Recognizing the exposed strands of a CheX-like protein

An exposed β-strand poses a particular chemical problem. Its backbone offers hydrogen bonds to almost any extended chain, so a binder must use side chains to select one alignment and repay the cost of displacing water. The site on this target, a chemotaxis phosphatase CheX-like domain-containing protein from Alphaproteobacteria, combined such strands with charged loops and a neighboring helix. No binder described here was made or assayed; all structures and binding effects were computed.

Target sequence: MGSNQGDGGSLEKVFNAVQVAVVDVLSRMAMTEVVFIQRERMPSFRIDQEAGGVVRLTGNLEGMIGIACPMRLVQDVVSRIVGLPPDQLNDEDLLDGIAELANMIGGWTKSNAGLTDVRVSTPMAIVGKSLLAEWKTDRITERFVFQVEDSVLYVLVSL

Starting binder: GELKIDVKMRASDGSPTDVKVDKYKDKNGRKKVLVKLVDAESKETLGTILFTQDEDDPDEWDVRIILNSKKVKLIDQDGNKESIDAEYLN

Folding the sequences together gives this model.
């Protein structure tokens, strides 16, 4: 028995739902256009950017969704979410904004994929000068690459 | 129940560290656990994890992490995930 109850086509529906959710959430919450570039298989769930946020999916589908991006991008995005200039954001503001983004992406993914009896966990948010977080897993892990202005946003999904 | 956390702080160069834990409640009565990883020699705070209990689910915790130094990294241990024991969160 696999790690989840669906077949490969069912999991693909969820991966595709993440891609749509990222675009929609950034547009609606942060007035930020993101452009999907590519999706690549990864050996592990790894956040190696200055800022990241993670939620877990539990219940009928088990997995993780994470965002990872450079500090300047998270500052700009969170600035738009909270309506404060980037230079007025403290670490708590940044962490809360990252957490909210991860939570919204998880929730929109659940809705877009029509998932029932699946819960999105409370979020984990991380900032740092040399950030590296890695979870080893036997789950399928994919990394989505989005162009955002002159920067890059990564979204990781393990199902 | 036992809280499982998939990440841990570790000094990237293997330097001796101390872990400091402070448990308290905020003004709204939510339980908080503040964990600091401190370089044992320099007393530099390498990283900080703040756990905040969810208002609706006592088994759920928000996790906020600040890596204060390039001398710290987050890791997850494969297959034998260590968790901050529930005793830190009770």
């Amino acid at each position: 028995m696999g790690s989840n109850q669906g077949d490969g086509g069912s999991l693909e529906k969820v991966f595709n739902a993440v891609q749509v959710a990222v675009v929609d959430v950034l547009s609606r919450m942060a007035m930020t256009e993101v452009v999907f570039i590519q999706r690549e298989r990864m050996p592990s769930f790894r956040i190696d950017q200055e800022a990241g946020g993670v939620v877990r999916l539990t219940g009928n589908l088990e997995g993780m969704i994470g965002i990872a991006c450079p500090m300047r991008l998270v500052q700009d995005v969170v600035s738009r979410i909270v309506g404060l200039p980037p230079d007025q954001l403290n670490d708590e503001d940044l962490l809360d904004g990252i957490a909210e983004l991860a939570n919204m992406i998880g929730g929109w993914t659940k809705s877009n994929a029509g998932l029932t009896d699946v819960r999105v966990s409370t979020p984990m948010a991380i900032v740092g000068k040399s950030l590296l977080a890695e979870w080893k897993t036997d789950r399928i892990t994919e990394r989505f690459v989005f162009q955002v202005e002159d920067s890059v946003l990564y979204v990781l999904v393990s199902l | 129940g036992e809280l499982k956390i998939d990440v841990k702080m570790r000094a990237s160069d293997g330097s001796p560290t101390d872990v400091k834990v402070d448990k308290y409640k905020d003004k709204n009565g939510r339980k908080k656990v503040l964990v600091k990883l401190v370089d044992a020699e320099s007393k530099e705070t390498l990283g900080t994890i703040l756990f905040t209990q969810d208002e609706d689910d006592p088994d759920e915790w928000d996790v906020r992490i600040i890596l204060n130094s390039k001398k710290v990294k987050l890791i997850d241990q494969d297959g034998n995930k260590e968790s901050i024991d529930a005793e830190y969160l009770n």

The 90-residue minibinder initially paired its fifth strand with target Pro123 to Val127, and its sixth with target Leu132 and Glu134. Each mutant was compared with the parent sequence, meaning the best design up to that point. All substitutions were in the binder.

The first mutant was V7A+D62N+I65L+D76L. Binder Val7 and Ile65 had packed on target Met124, with Ile65 also pairing with target Ala125 and Val127. Binder Asp62 had grazed target Thr122, and Asp76 had paired with target Glu134. Predicted affinity decreased sharply. No reliable complex emerged, perhaps because both strands were disturbed at once.

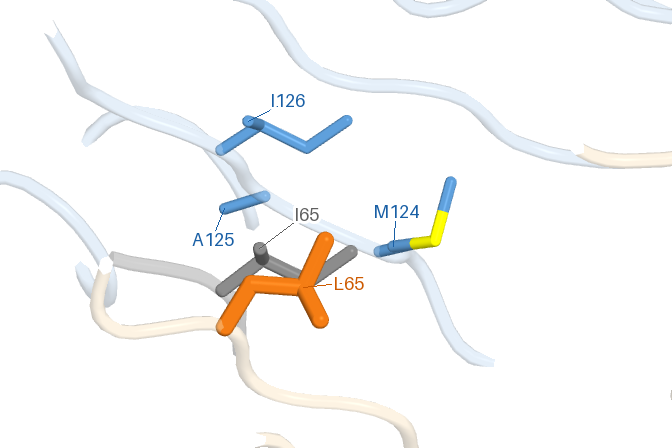
I65L near target Met124, Ala125 and Ile126, with the old side chain gray, the new one orange and target residues blue. In every panel, a dashed line is a polar contact in that particular model; the description keeps to bonds found in a majority of the models.

K71F+K73L replaced two sixth-strand lysines, the first without a steady contact and the second only brushing target Leu132. The result was a large predicted gain, and this became the parent sequence. The binder shifted: Leu73 formed backbone hydrogen bonds with target Leu132 and Glu134 and packed on target Ala133, while Phe71 lightly touched target Ser130 and Leu132. Together, the nonpolar side chains probably favored a new strand alignment against this hydrophobic stretch.

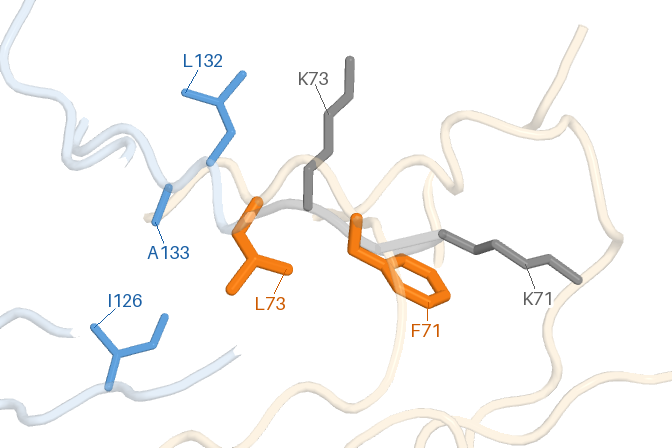
K73L and K71F beside target Ile126, Leu132 and Ala133.

In I5L+V72M+L74A+I75N, the original binder residues had packed on target Met124 (Ile5), Leu132 (Val72) and Glu134 (Leu74). Binder Ile75 had rested on target Met124 and Trp135 while pairing with target Glu134 and Lys136. This mutant greatly underperformed in silico, and its placement was uncertain. Putting polar asparagine into a hydrophobic contact was one plausible cause among several.

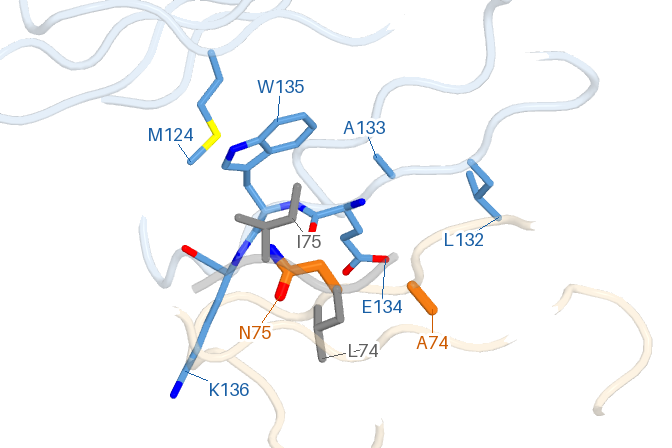
I75N and L74A with target Met124 and Leu132 through Lys136.

V63I+L73I altered binder Val63, which lay on target Met124 and paired with target Ala125, and binder Leu73, which lay on target Ala133. It was predicted to be strongly deleterious. Both isoleucines kept those contacts, although binder Ile5 left target Met124. The contacts explained little; added bulk or altered branching may have fitted poorly.

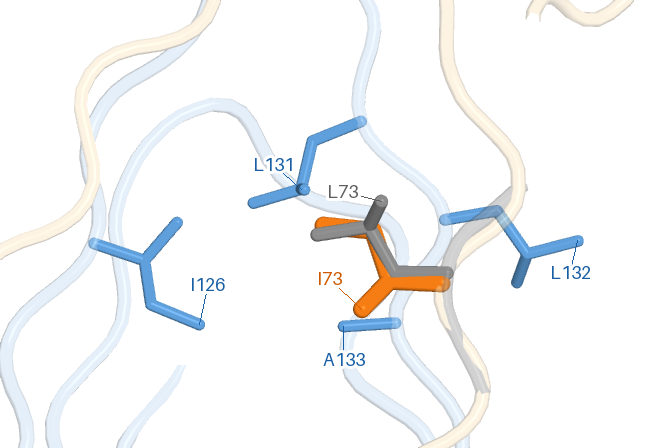
L73I among target Ile126, Leu131, Leu132 and Ala133.

I65T changed a single binder residue, which had packed on target Ile126 amid the fifth strand's backbone pairing. A large predicted loss followed, with no dependable binding arrangement. Threonine retains isoleucine's β-branching but is smaller and carries a hydroxyl, which suggested that this position needed nonpolar bulk as well as a preference for strands.

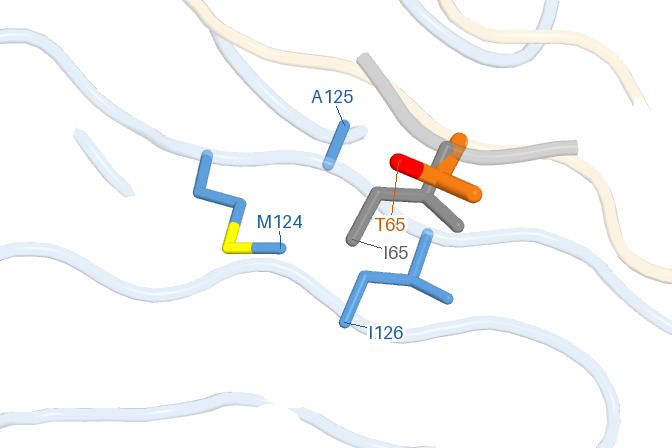
I65T next to target Met124, Ala125 and Ile126.

A40K+S69G+F71K+L73K restored the lysines in place of binder Phe71 and Leu73, which had adjoined target Leu132. Binder Ser69 had skimmed target Lys129, and Ala40 had no steady partner. Predicted affinity fell steeply, and the complex could not be placed with confidence. Returning charge to the hydrophobic stretch probably contributed, though the starting binder had docked with both lysines.

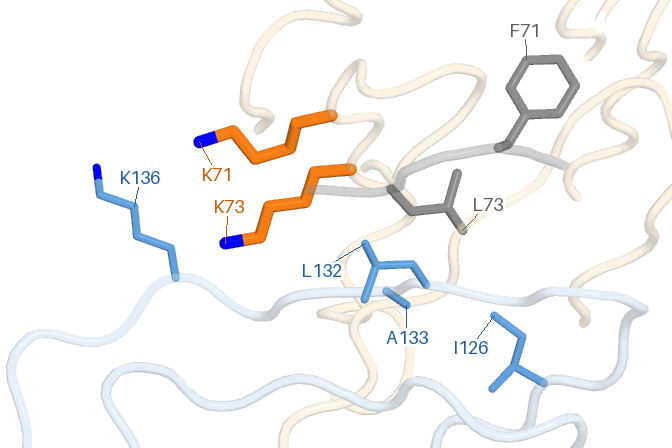
L73K and F71K with target Ile126, Leu132, Ala133 and Lys136.

L74D removed a binder leucine that had packed against target Glu134. It outperformed the parent sequence in silico by a wide margin and was carried forward. Asp74 sat close to the like-charged target Glu134, so direct attraction could not explain the result. Elsewhere, contacts rearranged, and binder Ile65 regained target Met124. A polar residue may have suited this charged neighborhood better than leucine, or discouraged a competing strand alignment.

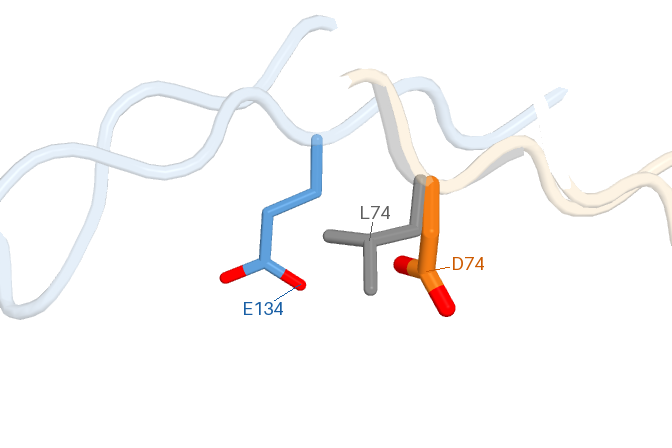
L74D beside target Glu134.

V35I+K43G+D62E+S69G involved binder Val35 and Lys43, both without steady contacts, and Asp62 and Ser69, which had grazed target Thr122 and Ser130, respectively. Predicted affinity increased, and all four substitutions entered the parent sequence. Binder Glu62 now approached the like-charged target Asp96, while the other positions changed little. These contacts did not account for the gain, which might have arisen within the binder's own fold.

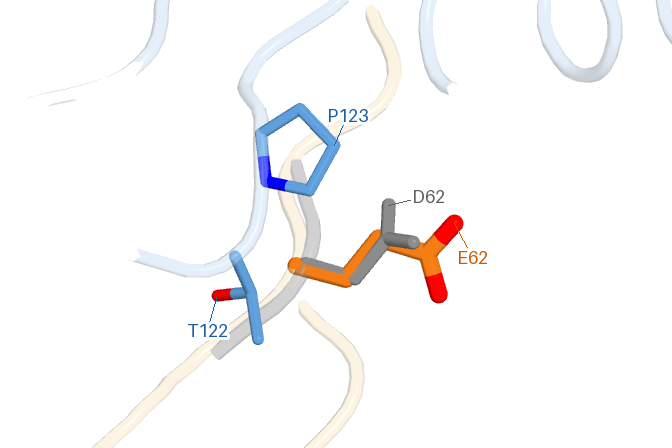
D62E near target Thr122 and Pro123.

E62T+D74K exchanged the binder acids lying near target Asp96 and Glu134. The combination was predicted to be neutral and was not retained. Binder Thr62 packed on target Thr122, and Lys74 made only slight contact with target Glu134, forming no salt bridge. Unless the two effects cancelled, the apparent repulsions had cost little.

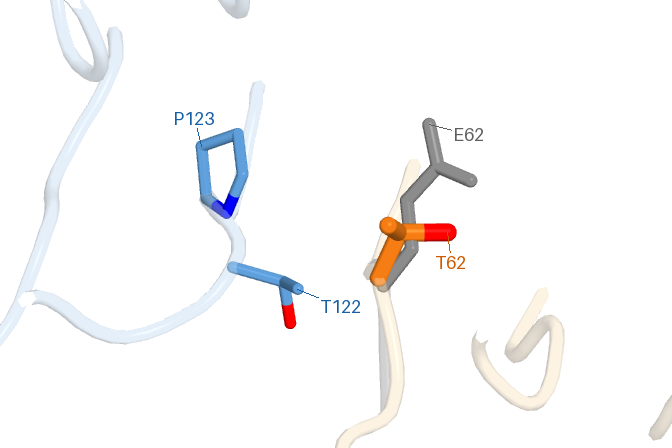
E62T near target Thr122 and Pro123.

In R64H+F71M, binder Arg64 had packed on target Leu95 and formed a salt bridge with target Asp96, while binder Phe71 had paired with target Leu132. Predicted affinity decreased greatly. His64 still reached the leucine but lost the salt bridge, and Met71 held no steady contact. Either loss could have mattered, and new contacts elsewhere did not compensate.

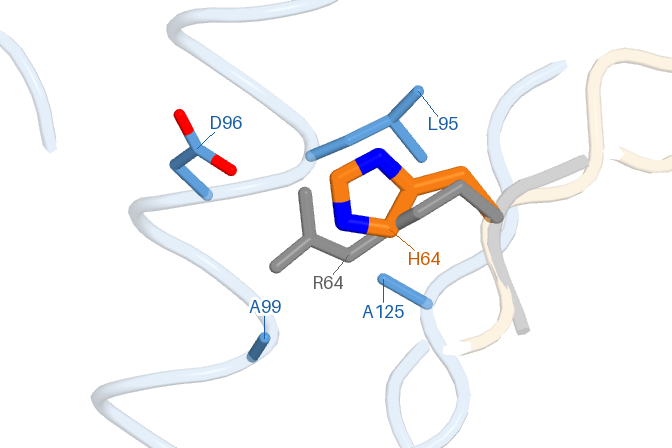
R64H with target Leu95, Asp96, Ala99 and Ala125.

R64E+L67V+F71W+I75L changed the same two positions, along with binder Leu67, paired with target Val127, and binder Ile75, seated on target Met124 and Trp135. The mutant underperformed badly in silico. Binder Val67 added packing on target Ile126 and Leu131, but Glu64 faced target Asp96 with like charge, Trp71 disengaged, and Leu75 lost its backbone pairing. Charge reversal and a loosened sixth strand probably outweighed the added packing.

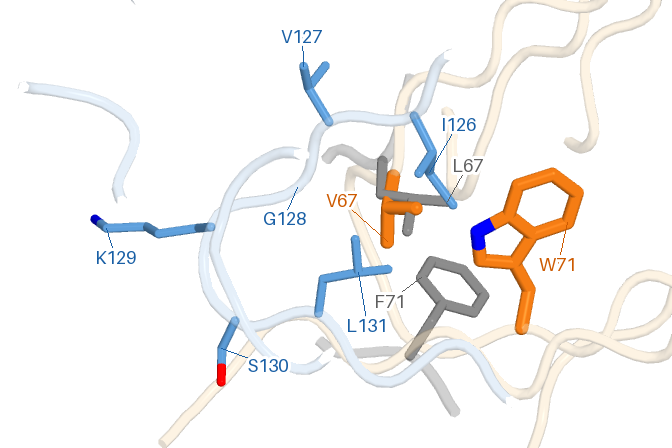
L67V and F71W along target Ile126 through Leu131.

E82M replaced a glutamate in the binder's seventh strand that had scarcely reached target Met124. Predicted affinity was essentially unchanged, and the parent sequence stood. Met82 packed on target Met124, but binder Ile65 and Gln77 lost contact with it, and Gln77 also lost its hydrogen bond to target Trp135. One contact had apparently been traded for others.

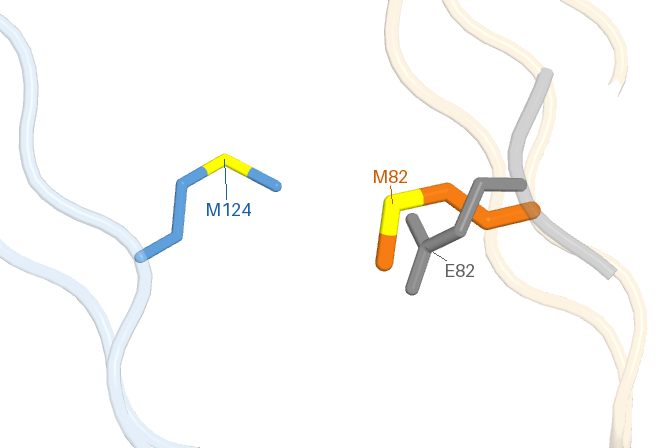
E82M beside target Met124.

D74H removed the binder's negative charge near target Glu134. This substitution was predicted to be neutral and was set aside. His74 only brushed the glutamate. Together with the aspartate and lysine results, this suggested that polarity mattered more here than any particular charge.

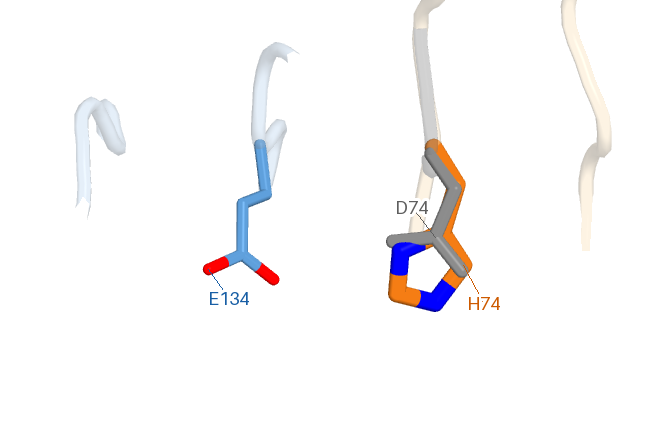
D74H beside target Glu134.

S15D+R64I+L73I+L89N combined changes at binder Ser15 and Leu89, neither in steady contact, with changes at Arg64, the partner of target Asp96, and Leu73, which covered target Ala133. The predicted loss was large. Binder Ile64 kept target Leu95 but could not form the salt bridge, and binder Ile66 left target Asp91. Ile73 again preserved its contacts, making the missing charge pair the most visible suspect.

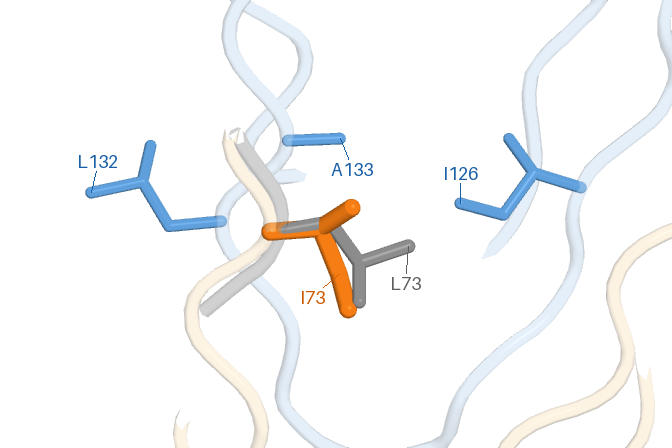
L73I near target Ile126, Leu132 and Ala133.

E60A+L67V altered binder Glu60, which had formed a salt bridge with target Arg119 and hydrogen bonds with target Thr122, and binder Leu67, paired with target Val127. The changes were predicted to be highly deleterious. Ala60 retained almost no contact, while Val67 again packed on target Ile126 and Leu131. The binder moved, and its Phe71 and Leu73 lost their backbone bonds to target Leu132. Loss of the polar anchor or repacking around valine could each have caused this slippage.

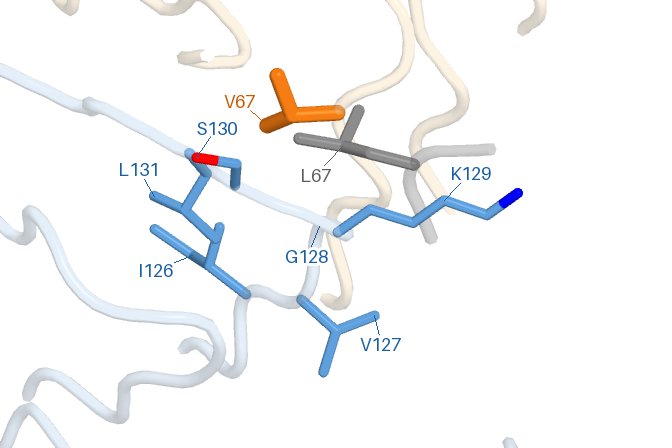
L67V along target Ile126 through Leu131.

F71K+L89H replaced binder Phe71, whose backbone had bonded to target Leu132, and binder Leu89, which had no steady partner. Predicted affinity dropped markedly, and no credible complex was obtained. Because position 89 lay outside the interface, losing the aromatic ring was the likelier cause, although it was not isolated.

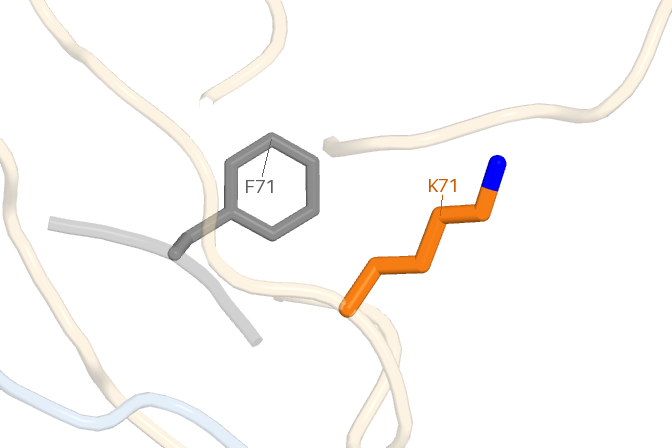
F71K, with no target residue near enough to be drawn.

A11L+E62D+I66M+L73E changed binder Ala11, without a steady contact; Glu62, near target Asp96; Ile66, packed on target Asp91, Leu95 and Val127; and Leu73, on target Ala133. A large predicted loss resulted, with the binder's position unresolved. Introducing a carboxylate into the nonpolar contact at position 73 was a plausible cause, though the flexible methionine may also have packed poorly.

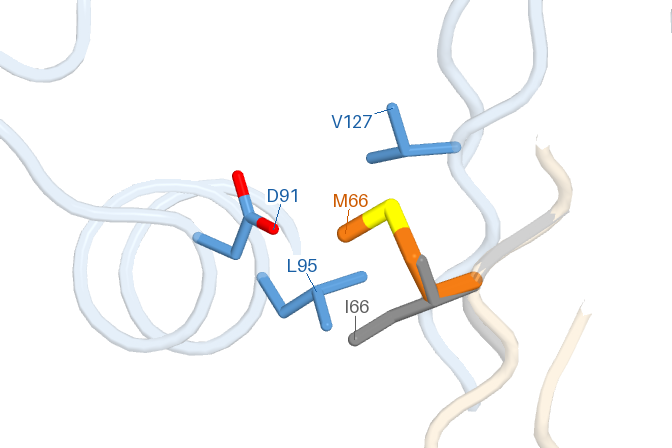
I66M with target Asp91, Leu95 and Val127.

The best design was therefore the eighth mutant, carrying V35I+K43G+D62E+S69G+K71F+K73L+L74D. It far outperformed the starting binder in silico, and its interface was predicted with confidence.

Final binder: GELKIDVKMRASDGSPTDVKVDKYKDKNGRKKVLIKLVDAESGETLGTILFTQDEDDPDEWEVRIILNGKFVLDIDQDGNKESIDAEYLN

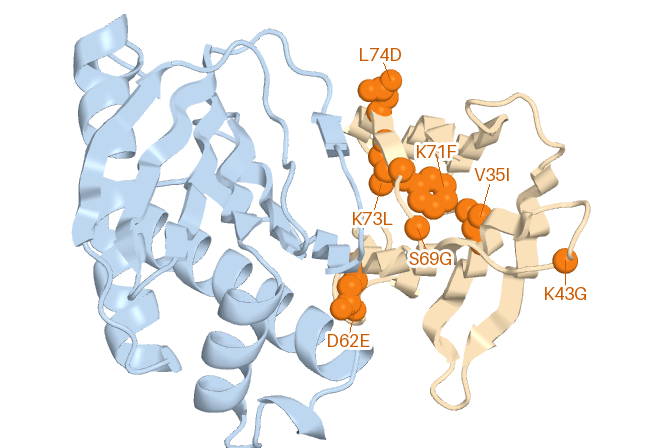
The whole final complex, with the target pale blue, the binder pale orange and side chains differing from the start as orange spheres.

For this target, the predictions favored two paired binder strands supported by closely fitting nonpolar side chains. Binder Val63, Ile65 and Leu67 paired with target Pro123 to Val127, and Ile65, the position with the most direct evidence, needed hydrophobic bulk against target Met124 and Ile126. Binder Ile66 covered target Leu95 and Val127. On the sixth strand, Phe71, Leu73 and Ile75 followed target Leu132 to Lys136, with Leu73 on target Ala133 and Ile75 on target Met124 and Trp135. Complementary charges flanked this core: binder Glu60 with target Arg119, Arg64 with target Asp96, and Asp76 with target Lys136. Binder position 74 favored a polar residue over leucine, and positions 62 and 82 tolerated change.

The predictions argued against polar or charged side chains at binder positions 65, 71, 73 and 75, and against giving up Glu60 or Arg64, although most of this evidence came from combined substitutions. Even exchanges among leucine, isoleucine and valine in the paired strands accompanied predicted losses, so the exact shape of those side chains appeared worth preserving.